Substitutions in a minibinder against a putative sigma factor

The target is a putative sigma factor from Clostridiaceae, possibly a single domain of it: MKDYVKVQMMLDSYILWINDVKNLELEIELLKNDYDVKAVKFQERTGKTNKISIEVEDRLINKESKIEEYQNQRKINEINIAKIDNAVQILSEFEKEVIKLKYLISPTLSWKGIAYKLRAGTSTCRQAKIRAINKMIPLLCR

The starting design is a minibinder of 66 residues: SLLMAFAIAGTTIKNLAEENDDGERIAKDLQKDFDKVIAGGLKAKDIRVFLKKFERKFVEYAEKNE

Predicted complex (target, then binder):
């Protein structure tokens, strides 16, 4: 049962992880195109004081460190997304569709919407979710 | 990240409310605390306190509805 809760929380996180990957990519691009760094590099070429050169180095080191932090966070999110994608592959066709519609698409569907789309009862769809999560436990809860 | 865990909890509360009467009752209680953390400015201390309660309540729910 505790592993069931962990898998359900991972499924609830899938869309958030997808969106965070996109946001992290944008943050990385913003840092790589930071106009303040370009302006400082031009001033650096005029070459007046060690204090200005130290400030330029500190800004570049902090920028590179932040980029690396975001790249690492993005990679972790991508790994978690891939784990769910792999676990979903062991499910029956019906179970895959239920999990996809409830957790993996945006926007997700209500149980009534899922039942309507799959031409099944809501209880049948909920039972398929329960079976799917239990099947995914060995792959997601190592 | 702490903020990501908080957002995940919010999604889980919404889905819990759709599960059954027990889930709805627990979700209403957790939603009140979730909203208080937001109103308080998402302070890290408040998020950590909330997440401990959230995990305990969700595990209790799962064990009861097994």

The site on the target is mostly helical. It includes the nonpolar side chains of M1, V5, M9, L16 and W17, the polar D12 and S13, and the basic K102, R126 and K129 along with W111. Nothing here has been assayed, and all structures and effects on binding are a model's predictions. Each round alters the best design so far, beginning with a starting design that the model cannot place reliably on the target.

Round 1 makes the substitution F54->V in the binder's third helix. Without a reliable pose, F54 has no contacts to describe. The model suggests that F54->V leaves affinity about where it was. The variant's pose is also uncertain, so the structure cannot tell us why losing the ring matters so little. F54 stays.

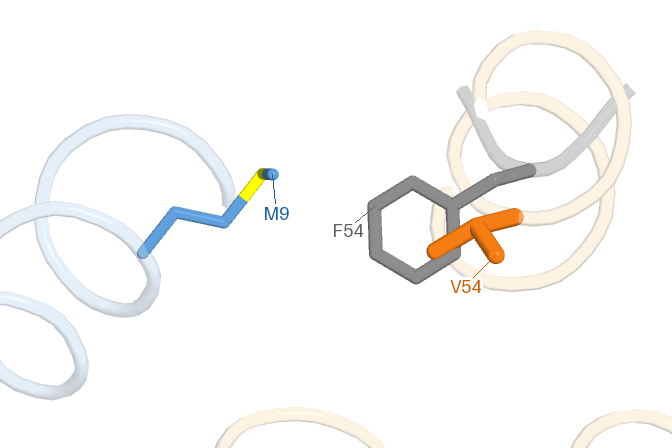
F54->V is shown near target M9, with the old side chain in gray, the new one in orange and the target residue in blue. Here and below, any dashes link polar atoms that lie close in one sampled model; some don't hold up in repeat predictions, and the text doesn't count them.

Round 2 pairs A7->L with T12->N in the binder's first helix, where neither old residue has an assignable partner. Computed against the starting design, the pair is negative for binding. The pose remains unresolved, and we cannot tell whether the bulkier leucine, the new amide or both are responsible. Neither is kept.

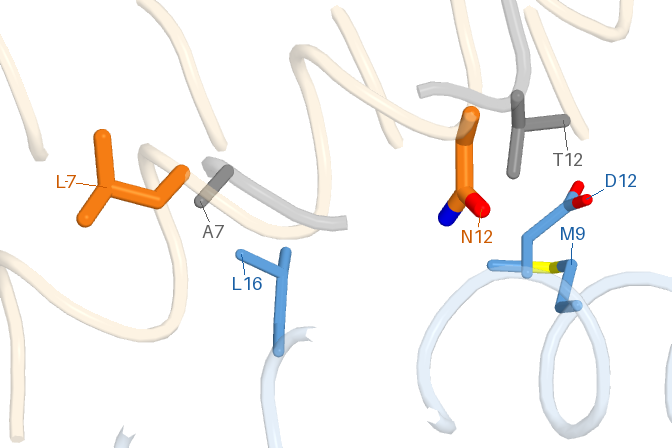
A7->L and T12->N are shown with target M9, D12 and L16.

Round 3 tries E18->D, shortening an acidic side chain on the binder's first helix whose contacts are still undefined. This variant is predicted to bind the target better. It also takes up a definite pose, in which binder D18 forms a salt bridge with target K102, rests against S110 and hydrogen bonds to the backbone of W111. Since the charge is unchanged, the likely explanation is reach: aspartate holds its carboxylate at a distance that suits these partners. D18 is carried forward.

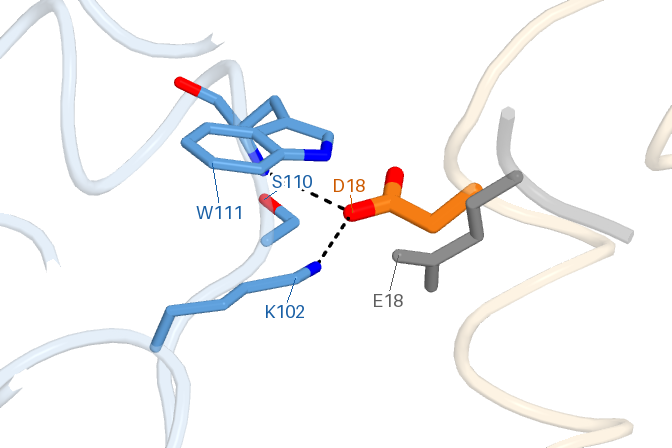
E18->D is shown with target K102, S110 and W111.

Round 4 makes D18->H, replacing the aspartate that meets target K102, S110 and W111. If we introduce this substitution, we see much looser predicted binding. The model can no longer settle on a pose. Histidine is larger and mostly neutral, so it probably reproduces neither the salt bridge nor the close fit to the backbone. D18 stays.

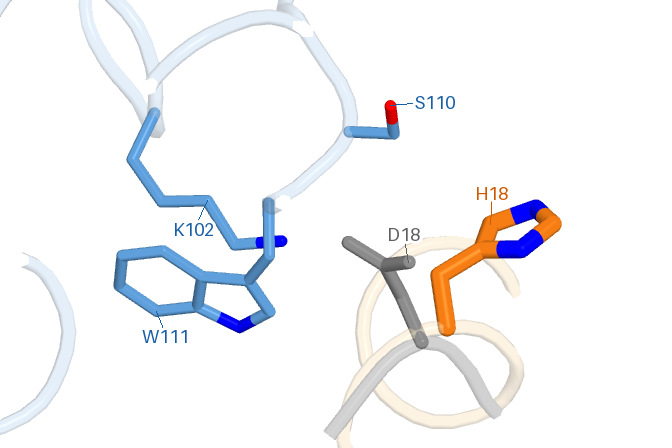
D18->H is shown with target K102, S110 and W111.

Round 5 combines I8->L and T12->R. Binder I8 lies against target S13 and L16, while binder T12 hydrogen bonds to target D12. The binder with both substitutions is predicted to underperform the best design so far. L8 keeps the same neighbors, but R12 only leans on target D12 and M9, moving its hydrogen bond to the M9 backbone. Elsewhere, binder E19, F58 and E66 lose their respective contacts with target W111, Q8 and Y4. Accommodating the long arginine may shift the binder, although the leucine could contribute. Both are dropped.

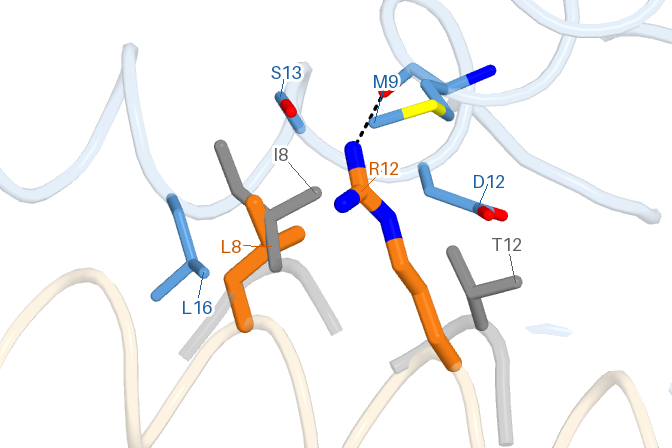
I8->L and T12->R are shown with target M9, D12, S13 and L16.

Round 6 makes E63->L in the binder's third helix, where the glutamate has no persistent contact with the target. In the model, E63->L makes for a worse binder. Leucine finds no lasting partner either, and binder E66 loses touch with target Y4. The contacts at position 63 do not explain the result. E63 stays.

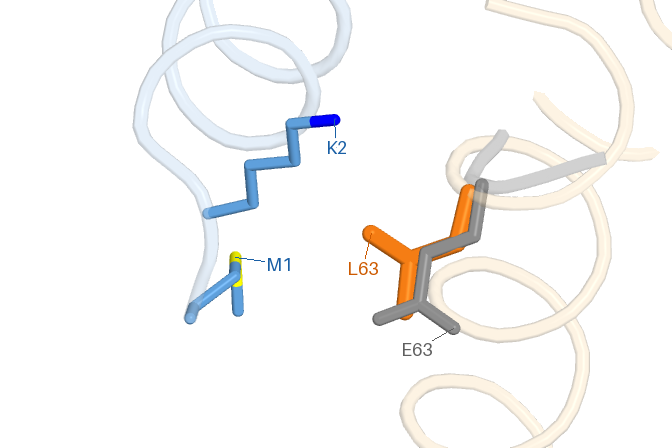
E63->L is shown with target M1 and K2.

Round 7 brings together I8->T and E66->N. Binder I8 sits against target S13 and L16, and E66, at the binder's C terminus, touches target Y4. The model suggests that the pair leaves affinity far higher than before. T8 hydrogen bonds to target S13 and nestles against M9 and D12, while N66 touches target Y4 and I130. Binder M4 also gains contact with target W17, and binder A62 with target M1. A small hydroxyl side chain plausibly suits the polar surroundings of position 8, and removing a charge may help the terminus settle, but their contributions cannot be separated. Both are carried forward.

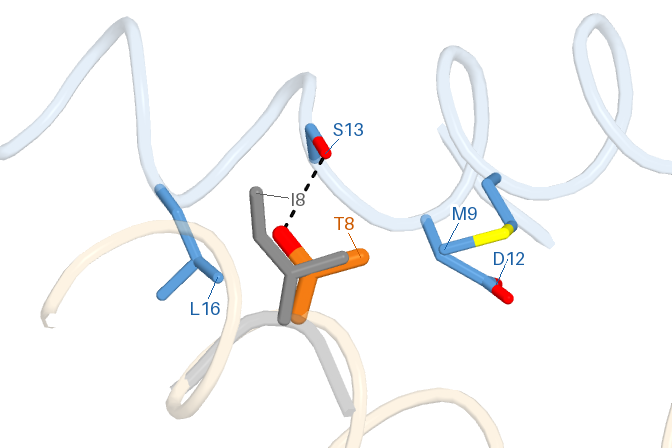
I8->T is shown with target M9, D12, S13 and L16.

Round 8 tests T12->K with E63->Y. Binder T12 hydrogen bonds to target D12, and binder E63 now rests on target M1. Compared with the best design so far, the computed outcome is strongly negative for binding. No reliable pose remains to show which substitution does the damage. Still, every variant replacing T12 has fared worse, always alongside another change, which hints that a short hydroxyl suits this spot better than a long, positive side chain. Neither is kept.

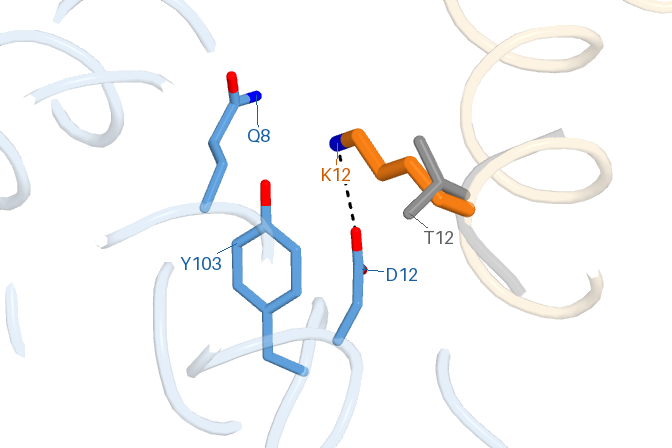
T12->K is shown with target Q8, D12 and Y103.

Round 9 makes K14->L and N15->K in the first helix. Binder K14 only grazes target T108, and binder N15 hydrogen bonds to target D12. This variant is expected to bind about as well as the best design so far. L14 has no stable partner, while K15 forms a salt bridge with target D12, hydrogen bonds to the K102 backbone and lies against Y103. The cost of ordering a flexible lysine and stripping away its water may offset these interactions. The design stays as it is.

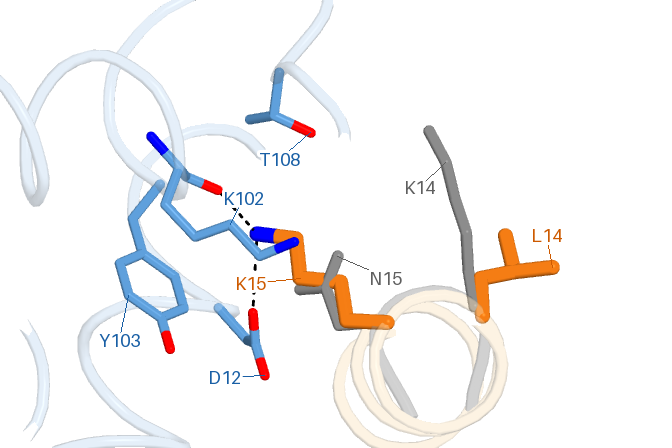
K14->L and N15->K are shown with target D12, K102, Y103 and T108.

Round 10 pairs T8->W with T11->K. Binder T8 touches target M9 and D12 and hydrogen bonds to S13, while binder T11 lies against target D12. If we introduce both, we see far looser modelled binding. The pose becomes uncertain. Tryptophan probably needs more room than position 8 offers, and it removes the hydroxyl, though the lysine may also interfere. Both threonines stay.

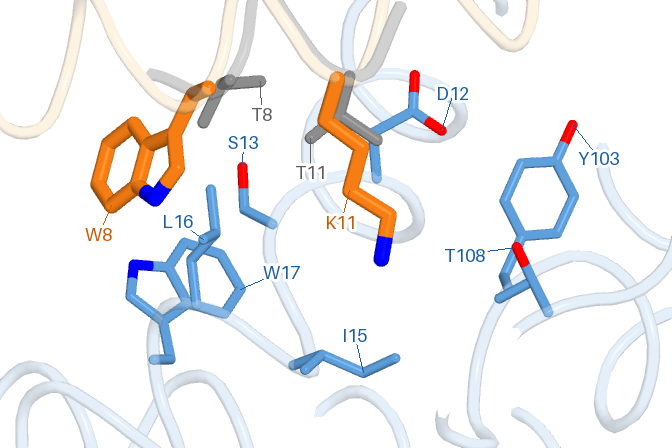
T8->W and T11->K are shown with target residues including D12, S13, L16, W17 and Y103.

Round 11 makes T11->I alone, changing a binder residue that rests against target D12. The binder with I11 roughly matches the best design so far in predicted affinity. Isoleucine keeps that contact and extends to target L16. Both side chains branch at the beta carbon, so shape may matter more here than the hydroxyl. T11 is retained.

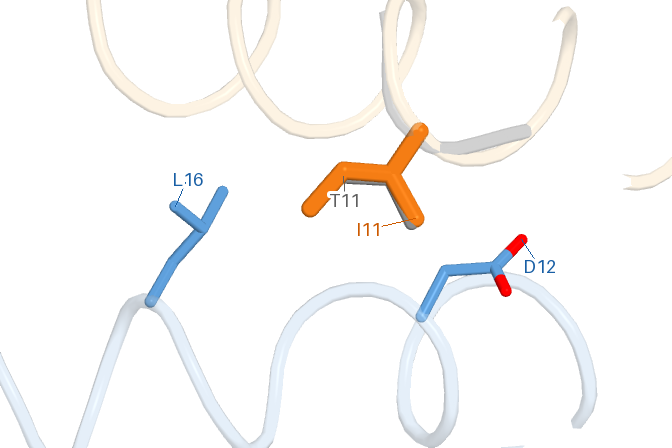
T11->I is shown with target D12 and L16.

Round 12 combines N15->H and V59->M. Binder N15 hydrogen bonds to target D12, and V59, on the binder's third helix, meets target V5. The pair makes for an essentially unchanged binder in the prediction. H15 keeps the bond to target D12, adds one to the K102 backbone and contacts K102 and Y103. M59 spreads across target M1, K2 and V5. Both positions seem to have room to spare, and a longer list of contacts need not mean a better design. Neither is adopted.

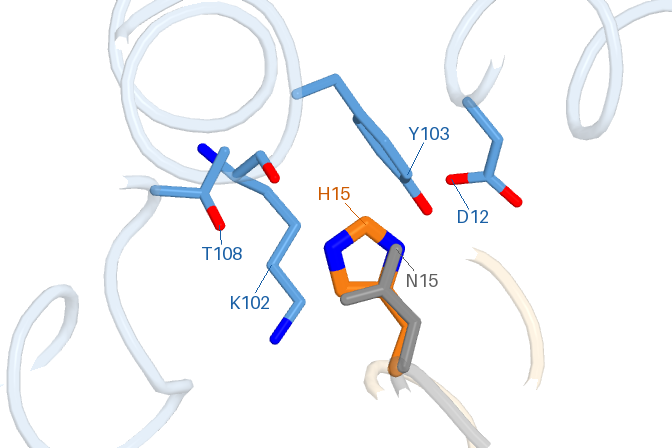
N15->H is shown with target D12, K102, Y103 and T108.

Round 13 tries E19->R with E55->H. Binder E19 hydrogen bonds to target W111 and forms a salt bridge with R126, whereas binder E55 has no regular partner. The model suggests that these substitutions leave affinity far lower than before. It finds no dependable pose. Repulsion between the new arginine and the target's basic patch is the likely cause, although H55 is not tested alone. Both are discarded.

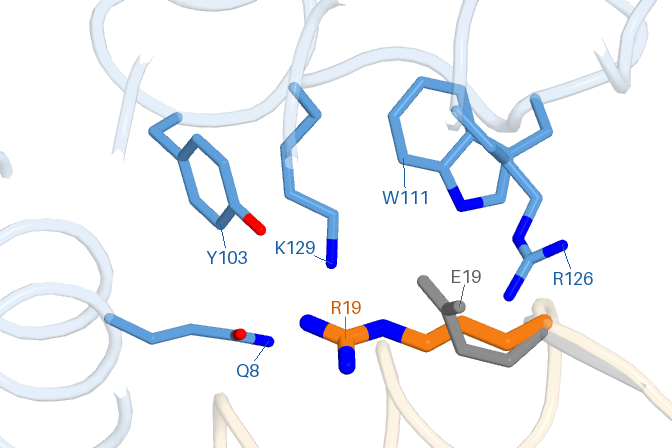
E19->R is shown with target W111, R126 and K129, with the variant laid onto the earlier design's pose.

Round 14 makes N20->K in the loop after the binder's first helix and Y61->R in its third helix. Both old residues only brush target R126. Computed against the best design so far, the pair is strongly negative for binding. K20 lies against target R126, and R61 has no lasting contact. Binder D18 gains contact with target W111 and a backbone hydrogen bond to R126, but binder A62 and N66 part from target M1 and Y4, respectively. Extra positive charge near the target's arginine may tilt the binder and lift its C-terminal end. Neither is kept.

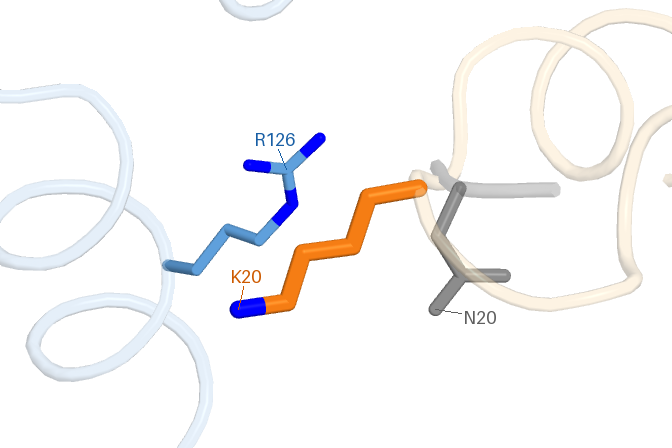
N20->K is shown with target R126.

Round 15 pairs E55->F with F58->A, about a turn apart on the third helix. Binder E55 makes no sustained contact, while binder F58 covers target V5, Q8 and M9. This variant is predicted to bind the target better. F55 lies across target K2, V5, K6 and M9, and A58 still touches V5. Binder V59 gains target K2, and binder N66 gains target M1. The ring in effect moves along the helix, probably to a better seat among nonpolar side chains and the hydrocarbon stems of the lysines, while alanine may allow a closer approach. The two are carried forward together.

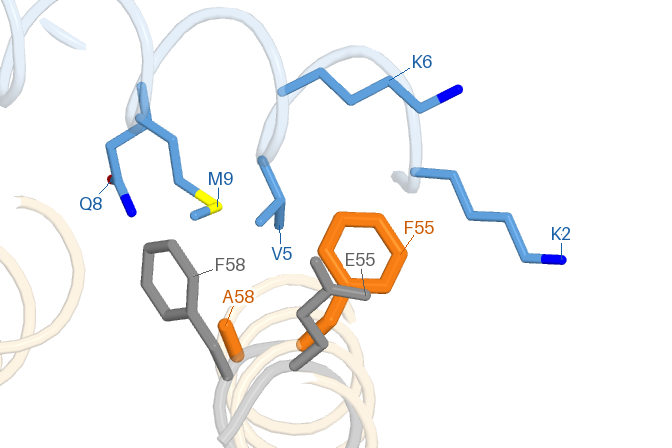
E55->F and F58->A are shown with target K2, V5, K6, Q8 and M9.

Round 16 tests F54->R and F55->Y. Binder F54 touches target M9, and binder F55 spans target K2, V5, K6 and M9. If we introduce both, predicted binding holds about steady. R54 still meets target M9, and Y55 keeps the ring's contacts while hydrogen bonding to the target K2 backbone. Binder T8 shifts its packing from target M9 to S13, and binder K14 gains a hydrogen bond to target T108. Keeping an aromatic ring at position 55 probably preserves what matters most here. Both phenylalanines stay.

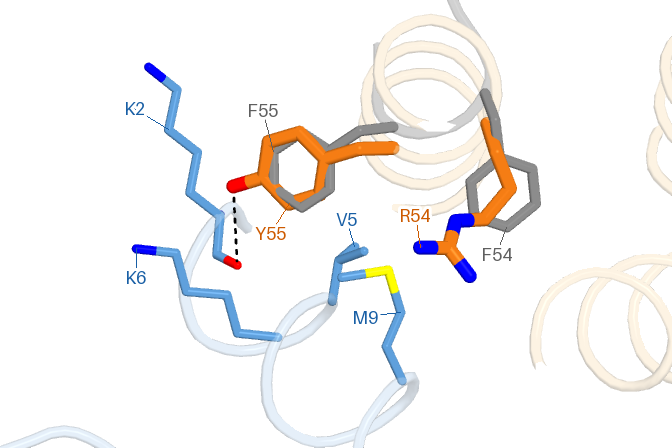
F54->R and F55->Y are shown with target K2, V5, K6 and M9.

The best design overall comes from round 15 and carries I8->T, E18->D, E55->F, F58->A and E66->N. It has a confidently modelled interface and is predicted to bind far better than the start. Its sequence is: SLLMAFATAGTTIKNLADENDDGERIAKDLQKDFDKVIAGGLKAKDIRVFLKKFFRKAVEYAEKNN

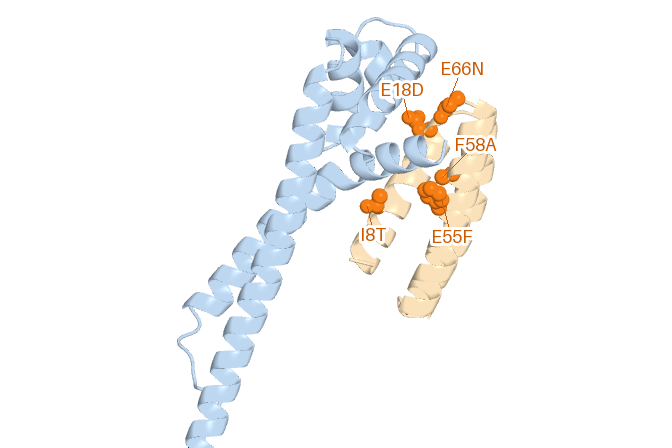
The whole final complex is shown with the target in pale blue, the binder in pale orange and the side chains that differ from the start as orange spheres.

The predictions favor a binder whose first helix presents small polar side chains to target D12 and S13, with threonine at positions 8 and 12, while binder M4 covers target L16 and W17. Further along that helix they favor acids: aspartate at 18 for target K102 and the W111 backbone, and glutamate at 19 for target W111, R126 and K129. The case for D18 is the clearest, because it rests on single substitutions. On the third helix, they favor an aromatic ring at 55 together with alanine at 58, facing the patch around target V5 and M9. Beyond these, binder E63 is best retained, and N66 meets target M1, Y4 and I130.

Binder positions 11, 14, 15, 54 and 59 tolerate the replacements tried, without predicted gain. The predictions disfavor histidine or the longer glutamate at 18 and leucine at 63. On the less direct evidence of paired substitutions, they also disfavor bulk at 8, long basic side chains at 12, and added positive charge at 19, 20 or 61, near target R126.